# Nanobody mutations against a Fibrobacter XRE-family regulator

Target, the XRE-family helix-turn-helix domain of a Fibrobacter DNA-binding transcriptional regulator: MVYKEHVLKKVMRHIFLSRRQDKGLTQNGLSEISNITRQFISQVESGKRQPSVQTLCNLATAYGLSISELFLEIDTLYSQFDEGPGPENHP

Starting nanobody (VHH): DVQLVESGGGVVQPGGSLRLSCVASGYLSASHVLGWYRQAPGKEREKVAHIARFLDPEYADSAKGRFTISRDESKNTVYLQMNSLRPEDTAAYYCRALDVRRNVDYWGQGTLVTVSS

A model of the two together, with the target as the first chain:
């Protein structure tokens, strides 16, 4: 299995948006509790940036999650929206 | 827990249209992936379409251009609009909700669609 960047960006966008909306937070509100800048949250939520492992740890801490719980969500969602590799797609 | 109830199946002539509905009881969070699957007699269950709140819908090749999945969050309902129906679309259609945070599936009882003249 090869994780595709464009799928991961969509997955990260969805996770940031869905978790923030479930808590009723604005981007500023999430920024205040997570030590992630509002600008970076906006870039992830627009699909322009991928979060680093440190950023995912900050997100998990803000929501009272282990990093394992967050990665389960990432992997489960990825598997649903990965359209599969084309023949010989390796990057 | 989430309970799913499908409706809208029936008998229709080739070229006809049907709209399936799936009403969820319980909370469907923004993290749930909602979808429609179908199973024809003697065949394996296959994905038709699925949708999540912040992702574009995805369709099986057999459904592209003919079927549309949509969601009405105010009614906790997901729809499948099926146009230009063909005999090979004959199947039991099942609604699915996947809680991606727990990797847990919920399924409805199914609604039968028969396409014949």
């Amino acid at each position: 299995m090869v994780y595709k960047e464009h799928v991961l960006k969509k997955v990260m966008r969805h996770i940031f948006l869905s978790r923030r909306q479930d808590k009723g937070l604005t981007q500023n509100g999430l920024s205040e509790i997570s030590n992630i800048t509002r600008q970076f949250i906006s870039q992830v939520e627009s699909g322009k940036r991928q979060p680093s492992v440190q950023t995912l740890c900050n997100l998990a801490t803000a929501y009272g999650l282990s990093i394992s719980e967050l990665f389960l969500e990432i992997d489960t969602l990825y598997s649903q929206f990965d359209e599969g590799p084309g023949p010989e797609n390796h990057p | 827990d989430v309970q799913l109830v499908e409706s809208g199946g029936g008998v229709v002539q080739p070229g006809g249209s049907l709209r399936l509905s799936c009403v969820a009881s319980g909370y469907l969070s923004a993290s749930h992936v909602l979808g429609w699957y179908r199973q024809a007699p003697g065949k394996e269950r296959e994905k038709v379409a699925h949708i999540a709140r912040f992702l574009d819908p995805e369709y099986a090749d057999s459904a592209k251009g003919r079927f549309t999945i949509s969601r009405d969050e105010s009614k906790n309902t997901v729809y499948l609009q099926m146009n230009s129906l063909r005999p090979e679309d004959t199947a039991a259609y099942y609604c699915r909700a996947l809680d991606v945070r727990r990797n847990v599936d919920y399924w409805g009882q199914g609604t039968l669609v028969t396409v014949s003249s």

The site was largely helical. Nanobody CDR2 lay against target Lys10, Arg13, His14, Leu17, Ser18 and Phe81, while CDR3 met Arg19, Asp22, Glu73, Thr76, Leu77 and Gln80. Numbering is sequential along each chain, and all mutations are in the nanobody. Structures and binding changes alike came from a model's predictions, not from measurement.

Design 1. In L55F/N103D, the original Leu55 touched target Lys10, His14, Leu77 and Phe81, and Asn103 touched Thr76. Computed against the start, the pair was strongly negative for binding. No reliable pose emerged; a ring at 55 may have crowded an enclosed spot.

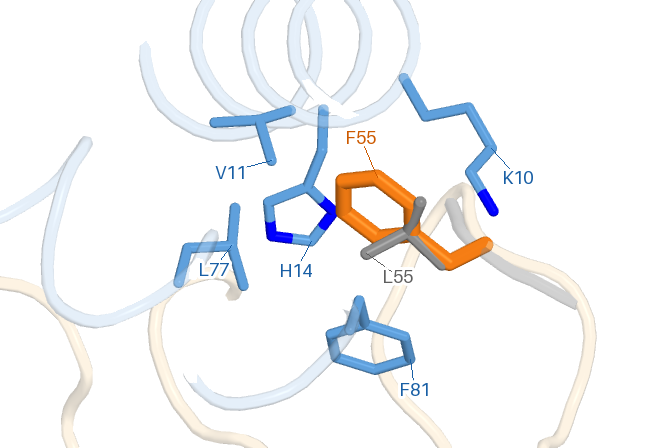
L55F overlaid on the earlier pose near target Lys10, His14, Leu77 and Phe81, with the old side chain gray, the new orange and the target blue. Throughout, dashed lines are the polar contacts of just the one model drawn; some don't hold up in repeat predictions, and the text doesn't count them.

Design 2. F54Y/R101W replaced Phe54, which lay on target His14, Leu17 and Ser18, and Arg101, which formed salt bridges with Asp22 and Glu73. Predicted binding moved downward. The pose was uncertain, but tryptophan could not have kept those salt bridges.

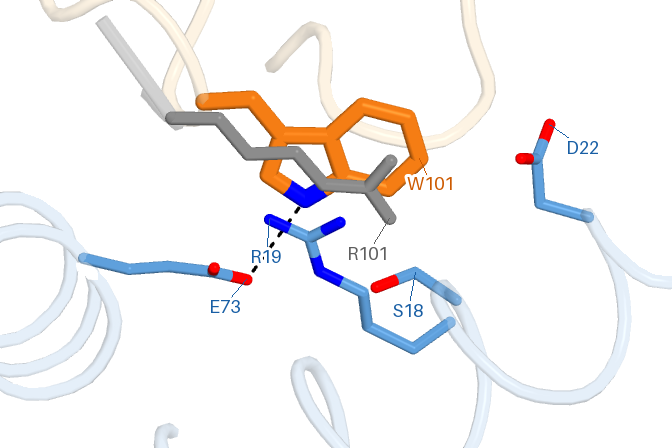
R101W near target Arg19, Asp22 and Glu73.

Design 3. A52F/F54P changed Ala52, against target Phe81, and Phe54, whose backbone hydrogen-bonded to Arg13. With these in place, modelled binding was far weaker than for the working design. Placement was unreliable. Phenylalanine may not have fitted at 52, and proline could have distorted CDR2.

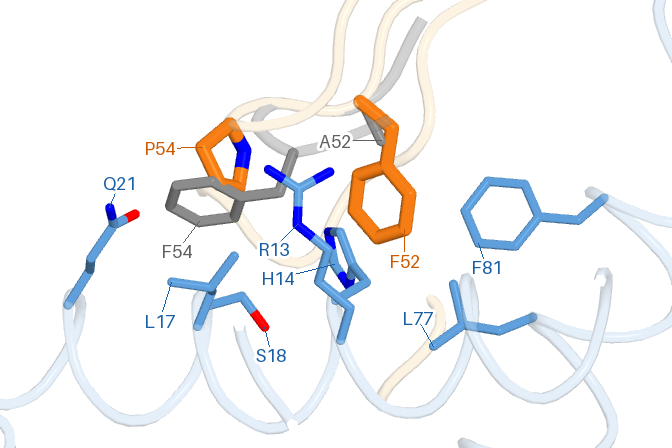
A52F/F54P near target Arg13, His14, Leu17 and Phe81.

Design 4. S29Y/N103D altered Ser29, which grazed target Asp22, and Asn103, on Thr76. The nanobody was predicted to bind much worse, with no trustworthy pose. Design 1 shared N103D, so added negative charge near acidic target residues was a suspect, though never tested alone.

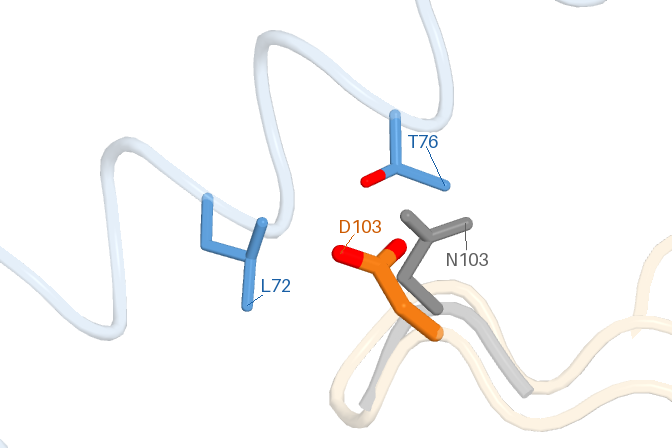
N103D overlaid on the earlier pose near target Leu72 and Thr76.

Design 5. R101M/N103R took arginine from its site between target Asp22 and Glu73 and put one where Asn103 touched Thr76. The computed effect on binding was negative. The pose was unresolved, but arginine at 103 apparently did not make up for the salt bridges at 101.

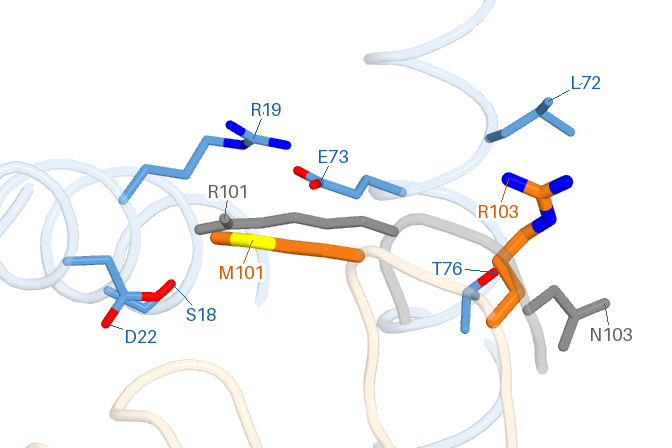
R101M/N103R near target Asp22, Glu73 and Thr76.

Design 6. F54L/L55K changed Phe54 and Leu55, which both packed against target His14. Predicted binding fell steeply, and no dependable pose remained. Leucine offered less surface than the ring, and lysine may have been repelled by target Lys10 and Arg13.

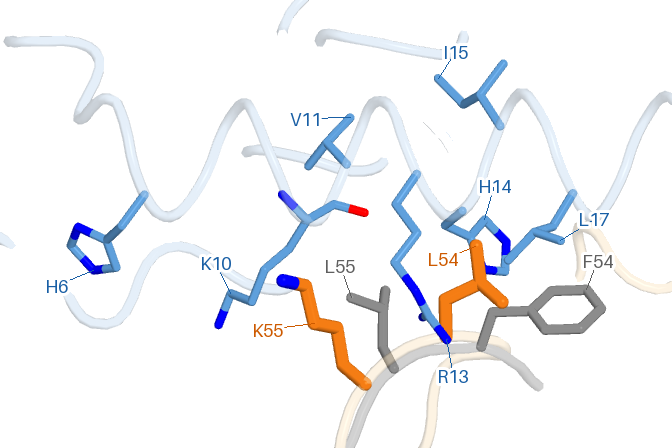
F54L/L55K overlaid on the earlier pose near target Lys10, Arg13, His14 and Leu17.

Design 7. A52Y/E58K replaced two residues touching target Phe81, of which Glu58 also sat near the like-charged Glu83. Modelled binding was much weaker than for the working design, and the pose was doubtful. As in design 3, a ring at 52 may have been too large.

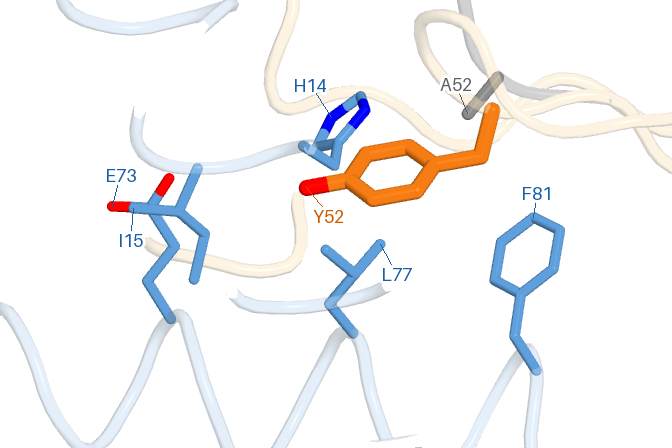
A52Y overlaid on the earlier pose near target His14, Leu77 and Phe81.

Design 8. F54H/R96A exchanged Phe54, on target His14, Leu17 and Ser18, and Arg96, hydrogen-bonded to Gln80. The nanobody was expected to bind far worse and could not be placed reliably. Histidine probably packed less well, and alanine could not supply the hydrogen bond.

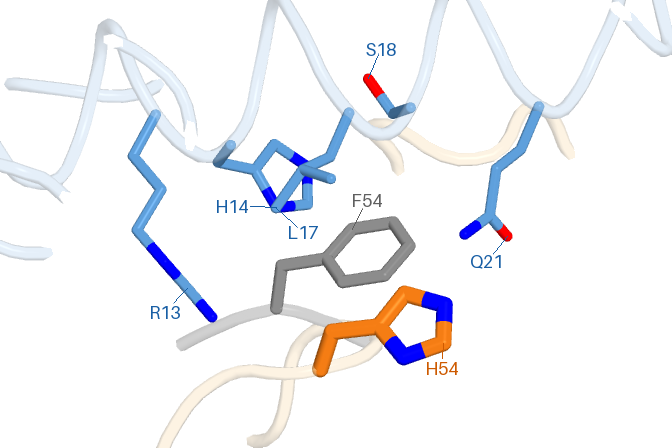
F54H overlaid on the earlier pose near target His14, Leu17 and Ser18.

Design 9. E58Y/L98S replaced Glu58, beside target Phe81, and Leu98, on Thr76 and Gln80. Against the working design, the computed result was negative for binding. No clear pose was found; the small, polar serine may have left a gap in CDR3 packing.

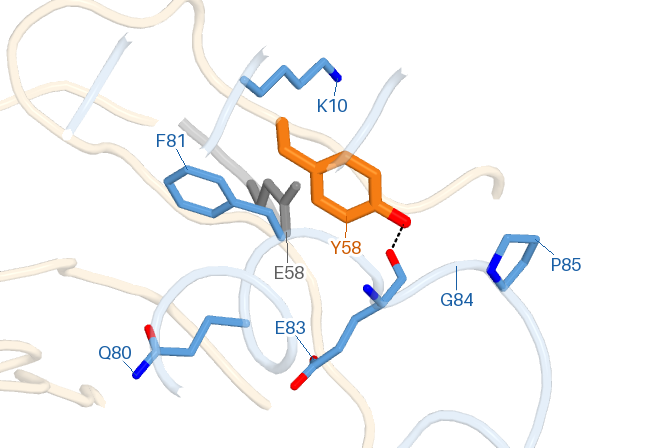
E58Y near target Lys10, Phe81 and Glu83.

Design 10. S31Y/V100T changed Ser31, which brushed target His14, Ser18 and Glu73, and Val100, packed on Thr76 and Leu77. Predicted binding moved upward, and this became the working design. Tyr31 only skimmed His14, Ser18 and Asp22, while Thr100, similar in shape to valine, kept both contacts. Elsewhere, nanobody Lys47 took over from His50 in hydrogen-bonding to the Gln80 backbone, Val33 reached Gln80, Leu55 reached Arg13, and Ala30 left Ser18. The gain may have come from this resettling, and neither mutation could be credited alone.

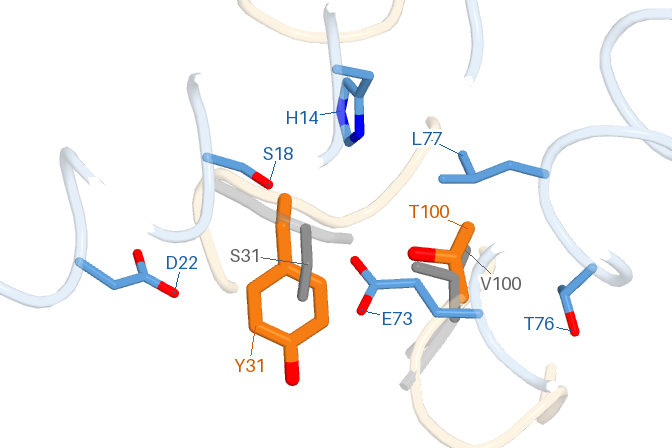
S31Y/V100T near target His14, Ser18, Asp22, Thr76 and Leu77.

Design 11. V33I/F54R replaced Val33, on target Gln80, and Phe54, now on Leu17, Ser18 and Gln21. Modelled binding was far weaker than for the new working design, without a credible pose. A flexible, charged arginine probably covered Leu17 poorly compared with a ring.

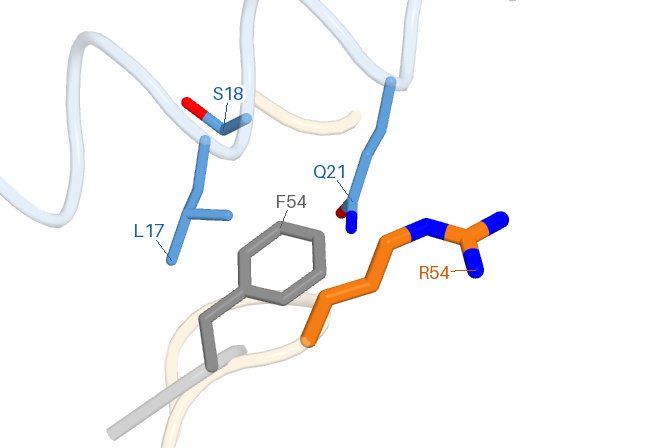
F54R near target Leu17, Ser18 and Gln21.

Design 12. L55A/E58Q altered Leu55, on target Arg13, His14 and Phe81, and Glu58, which now formed a salt bridge with Lys10 and touched Pro85. The nanobody was predicted to bind much worse. Ala55 only just reached Phe81, Gln58 lay on Phe81 with no salt bridge, and nanobody Lys47 lost its bond to Gln80. Reduced packing and lost charge pairing probably both mattered.

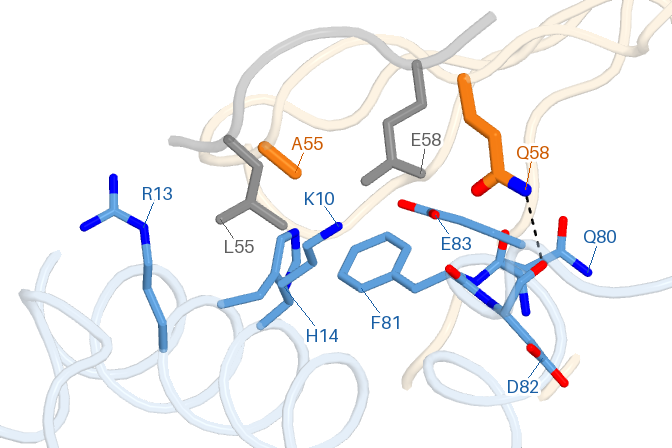
L55A/E58Q near target Lys10, Arg13, His14 and Phe81.

Design 13. F54P/T100L replaced Phe54, against target Leu17, Ser18 and Gln21, and Thr100, against Thr76 and Leu77. The computed effect was strongly negative for binding, and the pose was unsettled. Proline again removed the aromatic surface, and leucine may have been too long at 100.

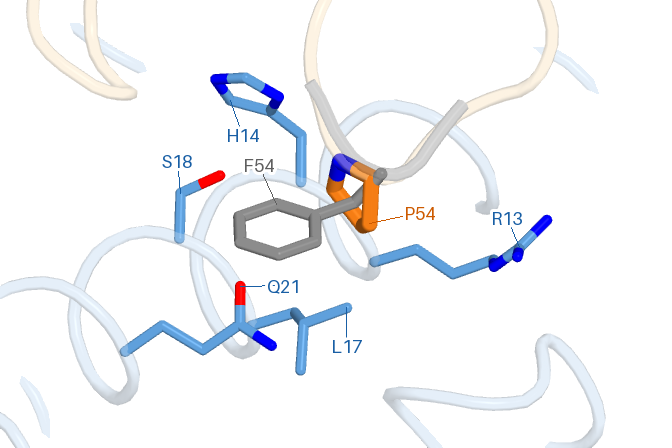
F54P near target Leu17, Ser18 and Gln21.

Design 14. R53G/R96G removed Arg53, in slight contact with target His14 and Gln21, and Arg96, hydrogen-bonded to Gln80. Predicted binding dropped sharply, leaving no reliable placement. Besides losing that bond, the two glycines may have loosened the loops.

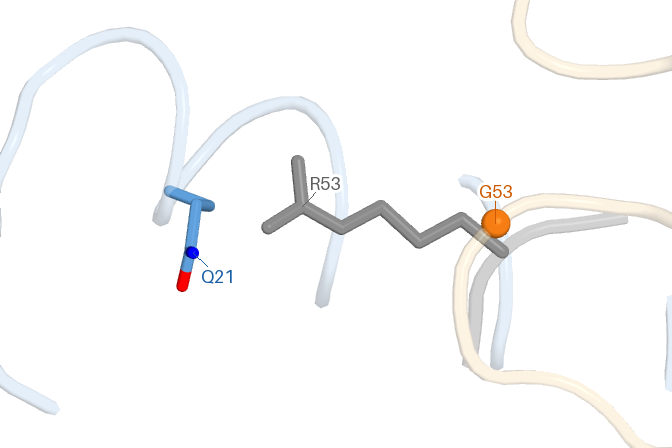
R53G overlaid on the earlier pose near target Gln21.

Design 15. V33H/T100Q changed Val33, on target Gln80, and Thr100, on Thr76 and Leu77. With both in place, modelled binding was much weaker. The pose was uncertain, but larger polar side chains may have suited these spots less than compact, branched ones.

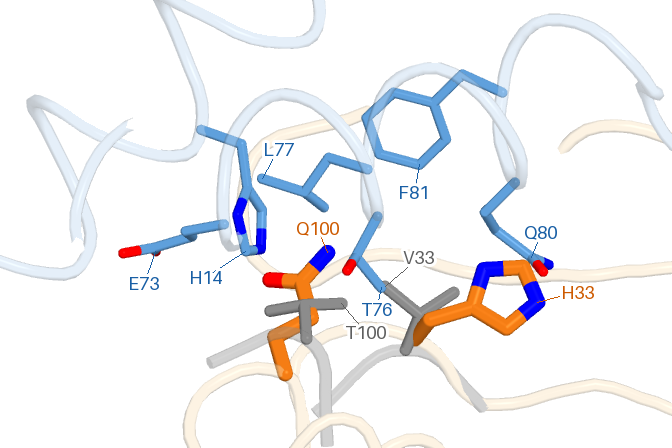
V33H/T100Q overlaid on the earlier pose near target Thr76, Leu77, Gln80 and Phe81.

Design 16. L55K/Y59L replaced Leu55, on target Arg13, His14 and Phe81, and Tyr59, which grazed Pro85. The nanobody was expected to bind far worse and had no convincing pose. As in design 6, lysine probably fitted badly beside the target's positive charges.

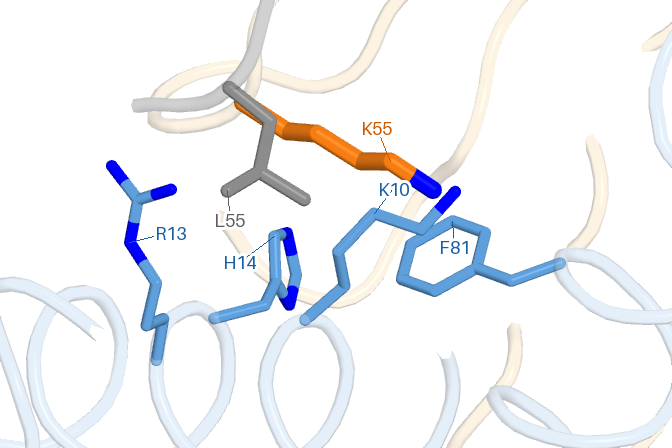
L55K overlaid on the earlier pose near target Lys10, Arg13, His14 and Phe81.

Design 17. V33I/F54Y changed Val33, on target Gln80, and Phe54, on Leu17, Ser18 and Gln21. The computed result was positive for binding, and this became the working design. Ile33 packed on His14, Leu77, Gln80 and Phe81, and Tyr54 added His14 to the earlier contacts, while nanobody Leu55 lost His14. Fuller packing probably helped. Design 11 differed only at 54, so tyrosine was clearly favored over arginine there, but the gain over the previous working design could not be split between the two mutations.

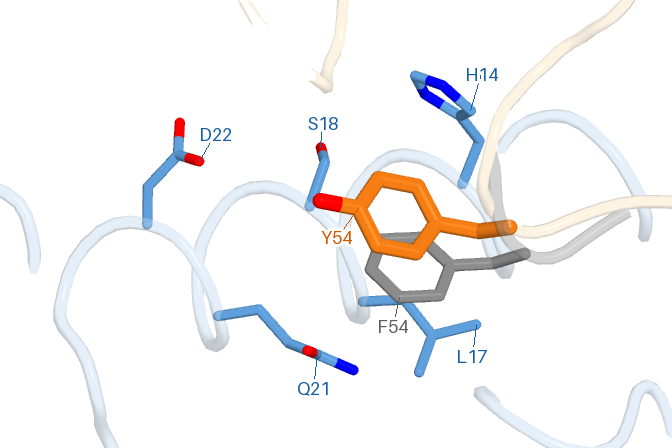
F54Y near target His14, Leu17, Ser18 and Gln21.

Design 17 was the best overall, carrying S31Y/V33I/F54Y/V100T. Its predicted binding was far better than the start's, with moderate confidence in the modelled interface.

Final sequence: DVQLVESGGGVVQPGGSLRLSCVASGYLSAYHILGWYRQAPGKEREKVAHIARYLDPEYADSAKGRFTISRDESKNTVYLQMNSLRPEDTAAYYCRALDTRRNVDYWGQGTLVTVSS

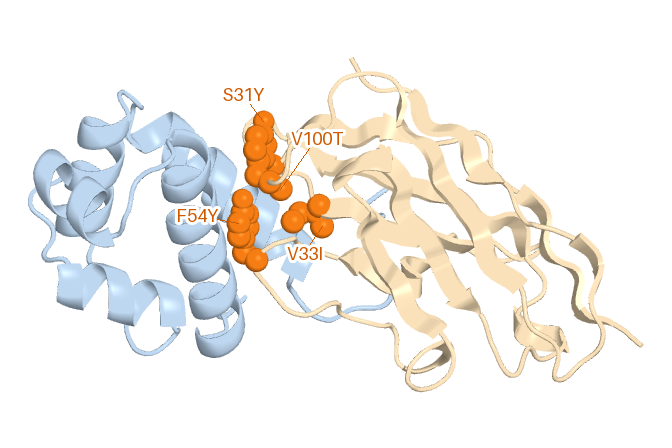
The final complex, with the target pale blue, the nanobody pale orange and side chains that differ from the start as orange spheres.

Mutations always came in pairs, so the preferences at single positions were inferences. The predictions favored a hydrophobic center on the nanobody: phenylalanine or tyrosine at 54 over target Leu17 and Ser18, leucine at 55 and a small alanine at 52 against Phe81, and a branched side chain at 33, where isoleucine reached His14, Leu77, Gln80 and Phe81. Along target Thr76, they favored leucine at 98, compact threonine or valine at 100, and asparagine at 103.

Around that center, they favored keeping nanobody Arg101 paired with target Asp22 and Glu73, Glu58 paired with Lys10, and Arg96 hydrogen-bonded to Gln80, which nanobody Lys47 and His50 also held in the final model. They argued against rings at 52, proline or arginine at 54, lysine at 55, longer side chains at 100, aspartate at 103, and the loss of Arg96 or Arg101.